# Designing a nanobody against a Variovorax polyhydroxyalkanoic acid system family protein

The target is a polyhydroxyalkanoic acid system family protein from Variovorax, or possibly one domain of it: MSEIHIERNHTLGIERAREVARGWLTKVESEYGMDCKYSEGWVSDTAKFSRPGADGTLRVTEDNFSLRMTLGFLMESYTRQIEEQITRNLDELLGDADKSG

The starting nanobody, numbered sequentially along the chain: QVQLQESGGGLVQAGGSLRLSCAASGSPSNIQMEDWDRQAPGKQRELVATIKSNGGISYADSVKGRFTISRDNAKNTVYLQMNSLKPEDTAVYYCNALTMEDKYGPRMYWGQGTQVTVSS

Every structure and change in binding described here is a computed prediction, not a measurement.

## CDR3 position 108 and its surroundings

Round 1 changes M to F at position 108, in the binder's CDR3. The variant is predicted to bind worse than the starting design, our first reference. M108 makes a backbone-to-backbone hydrogen bond with target E31 and rests against target Y32 and M75. With phenylalanine, the complex cannot be modelled reliably, so a flexible side chain may suit this version of the loop better than a rigid ring.

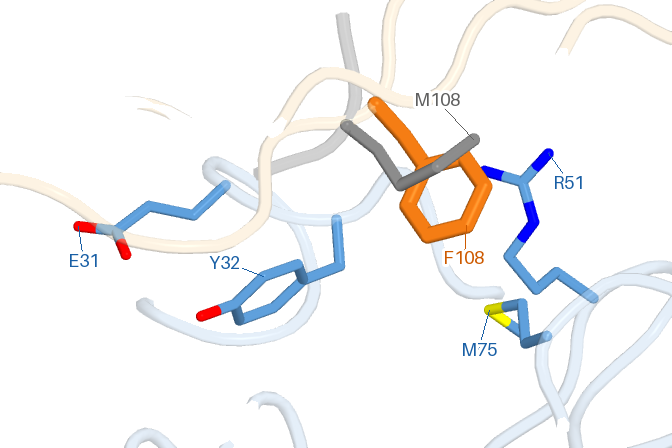
M to F at position 108, with the old side chain gray, the new one orange, and target E31, Y32, R51 and M75 blue. Dashes in these pictures mark polar contacts in a single prediction; the discussion ignores those that don't recur across predictions.

Round 2 combines Q to Y at position 32 in CDR1, M to F at position 100 and M to Q at position 108. Predicted binding is worse. In the reference, binder Q32 and M100 both lean on target Y78, and M100 also reaches target Q81. The variant has no dependable placement, leaving the cause unclear.

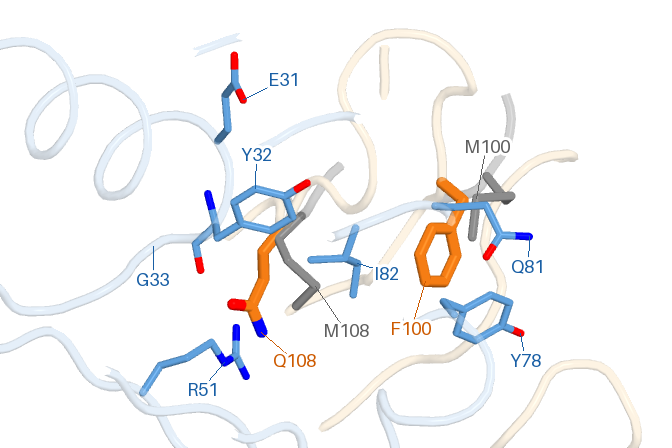
M to Q at position 108 and M to F at position 100, overlaid on the reference pose near target Y32, Y78 and Q81.

In round 3, M to F at position 33, M to P at position 100 and M to F at position 108 together weaken predicted binding. The three methionines cover target L74, Y78 and M75, respectively. Swapping them for stiffer residues may spoil that fit, though the new arrangement is too uncertain to tell.

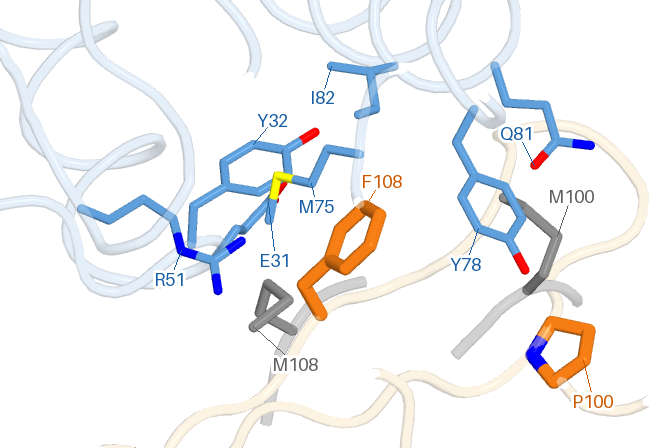
M to F at position 108 and M to P at position 100, beside target Y32, M75 and Y78.

Round 4 tries M to W at position 108 alone, and it is predicted to bind worse. Where methionine lies against target Y32 and M75, tryptophan yields no trustworthy structure. Its large ring is plausibly hard for this loop to accommodate. The starting design remains the reference.

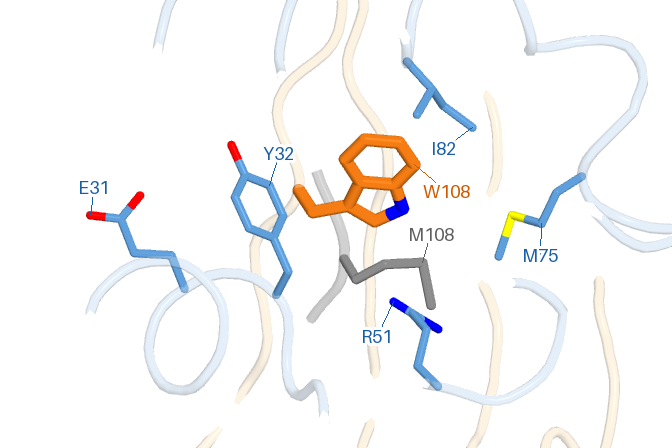
M to W at position 108, near target E31, Y32 and M75.

## CDR2 and the CDR3 loop

Round 5 brings S to L at position 58 in CDR2, with Y to N at position 104 and G to N at position 105 in CDR3. This design is predicted to bind better and becomes the reference.

Binder S58 only grazes target L74, whereas L58 lays a nonpolar side chain against target F73. Position 104 trades a faint contact with target Q85 for packing against Q81. N105 hydrogen bonds to target R88, where glycine had no lasting partner. Elsewhere, binder D35 gains contact with target L74, and binder P106 loses its backbone hydrogen bond to target Y32. The reach to F73 and R88 probably helps, but no mutation can be credited alone.

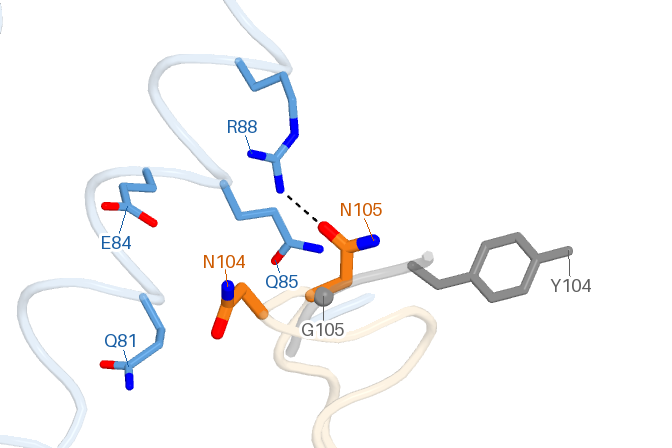
Y to N at position 104 and G to N at position 105 near target Q81 and R88, with the old binder overlaid on the new pose.

Round 6 repeats M to F at position 108 on the new reference, and predicted binding is far worse. M108 still meets target E31, Y32 and M75, while the variant again finds no convincing orientation. The methionine stays.

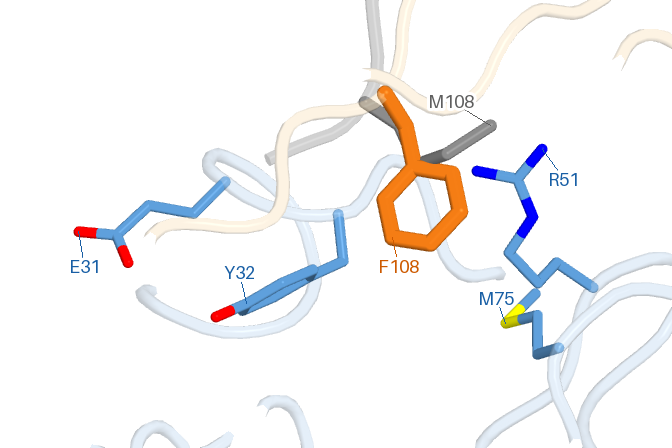
M to F at position 108, among target E31, Y32, R51 and M75.

Round 7 makes M to G at position 33, K to E at position 103 and N to Y at position 104. The result is predicted to bind far better, and all three carry forward.

G33 gives up methionine's packing against target L74 and Y78, and binder D35 also loosens from L74. In exchange, binder Q32 hydrogen bonds to target Y78, while binder K52 bonds to the backbone of target F73 and lies against L74. Removing a side chain may let these neighbors settle closer. In CDR3, E103 just brushes target Q81, where lysine had no stable contact, and the restored Y104 exchanges packing on Q81 for a backbone hydrogen bond to target R88. These contributions cannot be separated.

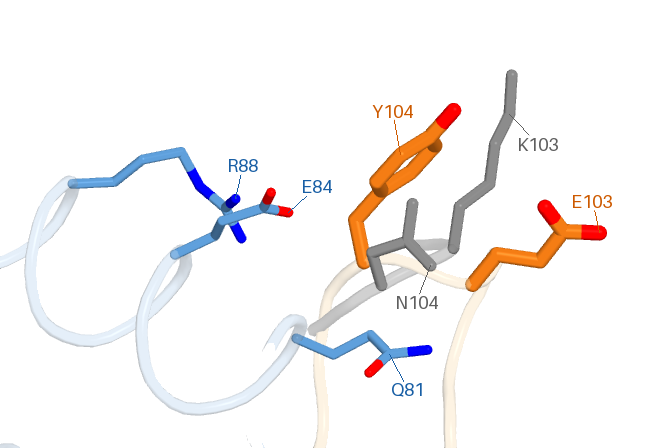
N to Y at position 104 and K to E at position 103, facing target Q81, E84 and R88.

## Positions 98 and 106 against the target's helices

Round 8 introduces L to V at position 98, N to D at position 105 and P to A at position 106, all in CDR3. It is predicted to bind far worse. V98 keeps leucine's contacts with target L74 and Y78, but D105 loses the hydrogen bond to target R88, despite its complementary charge. Reference P106 nestles among target Y32, Q81, I82 and Q85, with a backbone bond to Q85; alanine merely skims Q85. Binder M108 also loses its backbone bond to target E31, suggesting that the loop has shifted.

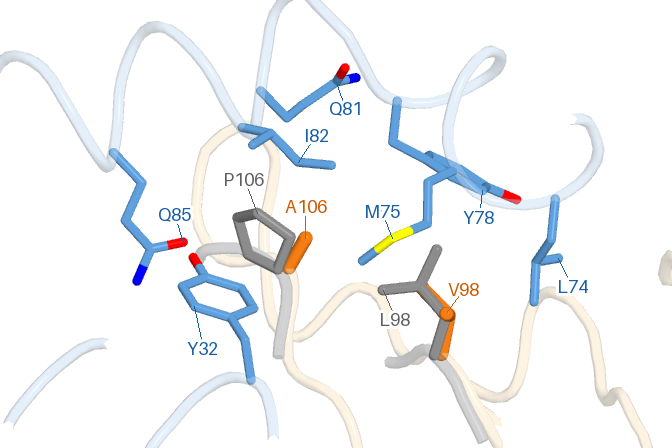
P to A at position 106 and L to V at position 98, with target Y32, L74, Y78 and Q85.

With L to F at position 58, L to W at position 98 and R to D at position 107, round 9 gives much weaker predicted binding. In the reference, L58 touches target F73, L98 touches target L74 and Y78, and R107 lies along target E31. No reliable structure emerges, but an acid beside E31 could be repelled, and the larger rings may fit poorly.

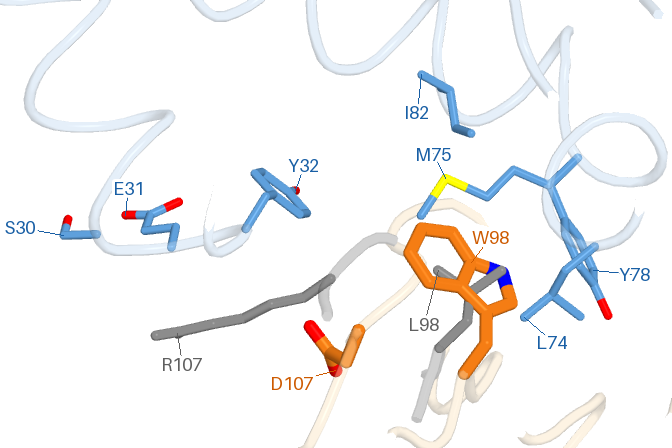
L to W at position 98 and R to D at position 107, near target E31, L74 and Y78.

Round 10 tests D to A at position 35 in CDR1, I to Y at position 57 in CDR2 and P to R at position 106. The prediction is far worse binding. In this reference, D35 sits loosely by target R51 and L74, and I57 by target F73, whereas P106 is closely surrounded. A long, charged arginine may not fit there, though the variant's placement is uncertain.

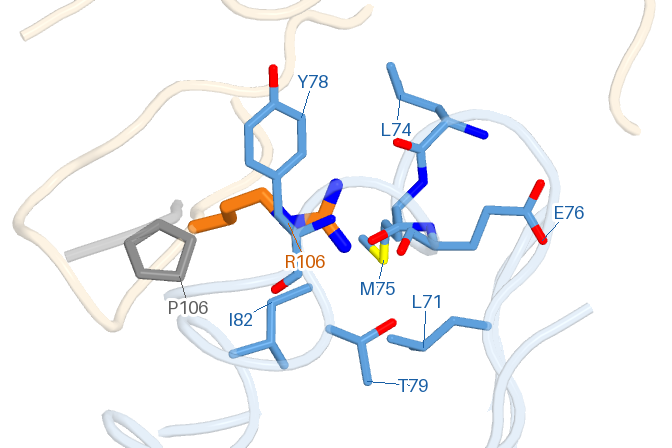
P to R at position 106, overlaid on the reference pose, with target M75, Y78 and I82.

Round 11 changes L to I at position 98, Y to F at position 104 and P to G at position 106. This too is predicted to bind far worse. I98 keeps target L74 but loses Y78. F104 retains the backbone bond to target R88 and adds contact with E84. G106 makes backbone hydrogen bonds to target Y32 and Q85 but lacks proline's packing. Thinner packing and a floppier loop are plausible causes.

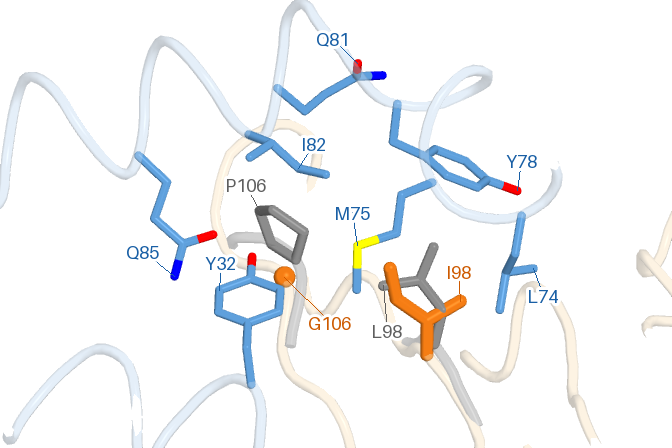
P to G at position 106 and L to I at position 98, beside target Y32, L74, Y78 and Q85.

Round 12 makes one mutation, P to S at position 106. Predicted binding improves, making this the reference. Serine gives up proline's packing but keeps the backbone bond to target Q85, and its hydroxyl hydrogen bonds to target Y32 and Q85. A small polar side chain seems well matched to these polar partners. Nearby, binder R107 gains a hydrogen bond to the backbone of target S30, and binder L98 takes over contact with target M75 from M108.

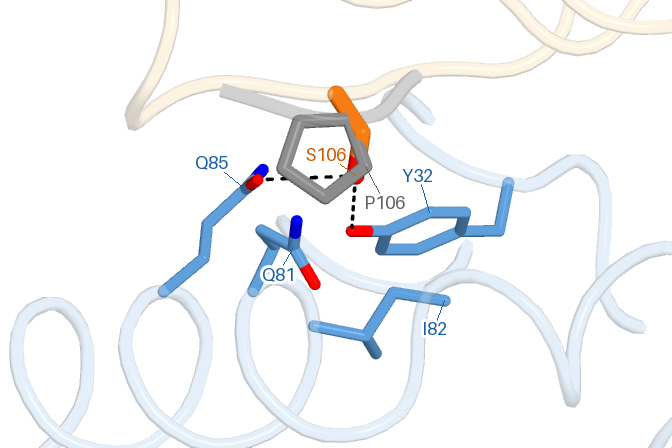
P to S at position 106, among target Y32, Q81, I82 and Q85.

In round 13, the mutations are D to A at position 35, L to Y at position 98 and S to G at position 106. Binding is predicted to be far worse. Alanine removes the salt bridge that D35 now makes with target R51, and glycine removes serine's side-chain hydrogen bonds. Binder R107 also lets go of target S30. Y98 adds target I82 to leucine's contacts, apparently without making up for those polar losses.

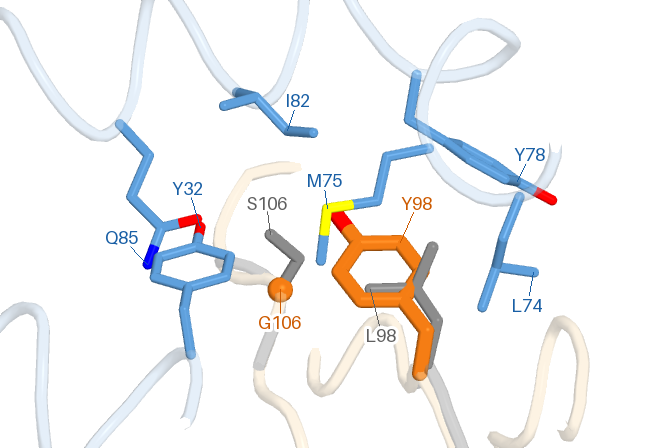
L to Y at position 98 and S to G at position 106, with target Y32, Y78, I82 and Q85.

## Around target R51, L74 and M75

Round 14 combines P to T at position 28, Q to E at position 32 and M to F at position 108. Predicted binding is about the same, so the reference stands. Neither residue at position 28 engages the target, and E32 preserves glutamine's hydrogen bond and packing with target Y78. F108 now keeps methionine's contacts with target E31 and Y32 and adds R51, L74 and M75. Tolerance for this ring seems to depend on the surrounding sequence.

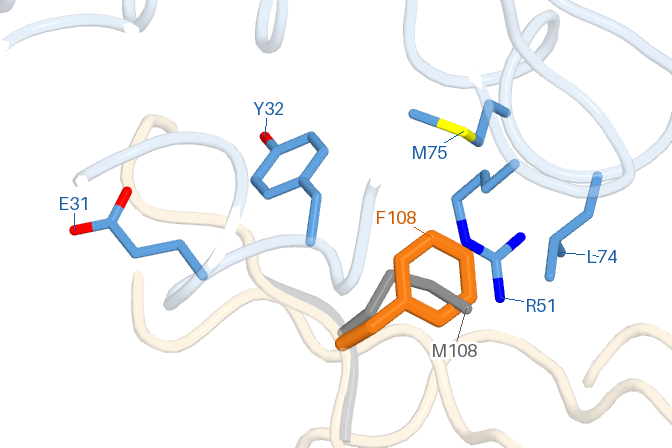
M to F at position 108, with target E31, Y32, R51, L74 and M75.

Round 15 makes D to N at position 35, L to E at position 58 and L to K at position 98, and is predicted to bind far worse. There is no credible model of this complex, but the chemistry suggests reasons. Asparagine cannot form the salt bridge to target R51, and charged residues replace leucines facing the hydrophobic target residues F73, L74, M75 and Y78.

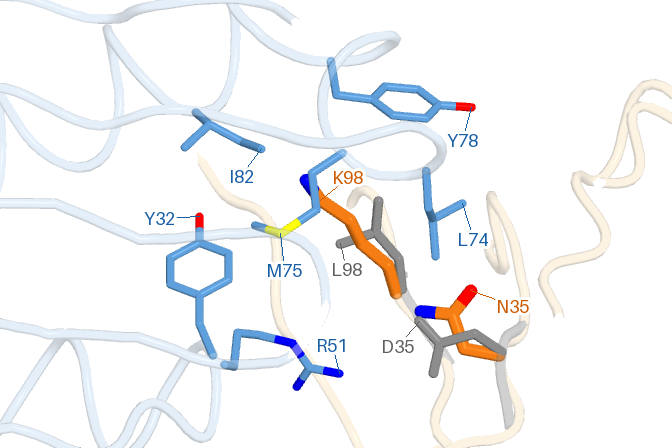
L to K at position 98 and D to N at position 35, overlaid on the reference pose near target R51, L74 and Y78.

Round 16 tries N to V at position 96, L to W at position 98 and S to G at position 106. The variant is predicted to bind worse and is set aside. Either residue at position 96 scarcely reaches target R51. W98 adds target Y32 and I82 to leucine's contacts, but G106 keeps only the backbone bond to target Q85, and binder K52 loses its packing with target L74 and its hydrogen bond to S77. Those losses may outweigh the broader packing.

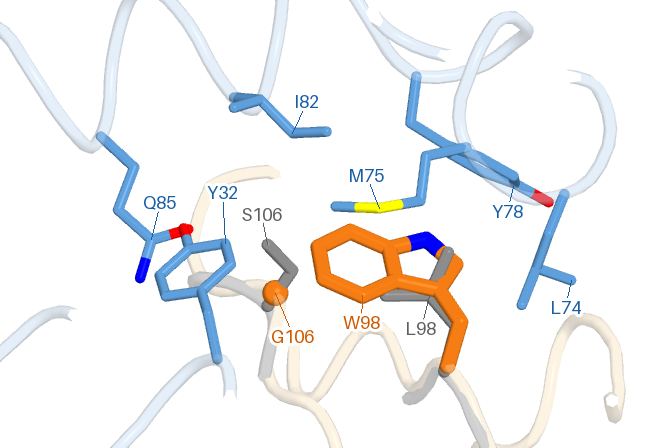
L to W at position 98 and S to G at position 106, near target Y32, L74, I82 and Q85.

## The whole interface

The best design is the reference from round 12, predicted to bind far better than the start, with a confidently modelled interface. It carries M to G at position 33, S to L at position 58, K to E at position 103, G to N at position 105 and P to S at position 106.

Its sequence is: QVQLQESGGGLVQAGGSLRLSCAASGSPSNIQGEDWDRQAPGKQRELVATIKSNGGILYADSVKGRFTISRDNAKNTVYLQMNSLKPEDTAVYYCNALTMEDEYNSRMYWGQGTQVTVSS

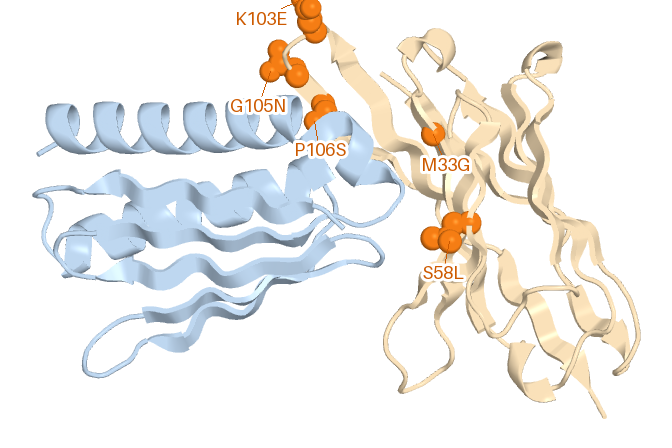
The final complex, with the target pale blue, the binder pale orange and side chains that differ from the start as orange spheres.

The predictions favor covering the target's F73, L74, M75 and Y78 with medium-sized nonpolar side chains: leucines at binder positions 58 and 98, and methionine at 100. Glycine at 33 accompanies hydrogen bonds from binder Q32 and K52 to the same patch. Every variant replacing L98 fares worse, although each also carries other mutations.

Around that patch, they favor specific polar partners: acids at binder positions 35 and 37 for target R51, asparagine at 105 for target R88, and serine at 106 for target Y32 and Q85, the only gain traced to a single mutation. Methionine is the safest choice at 108, where the backbone pairs with target E31.

They argue against placing charges on the hydrophobic patch, removing the acid at 35 or using glycine at 106, though that evidence comes from combined mutations. Larger rings at 98 or 108 can touch more of the target, yet no design carrying one is predicted to bind better.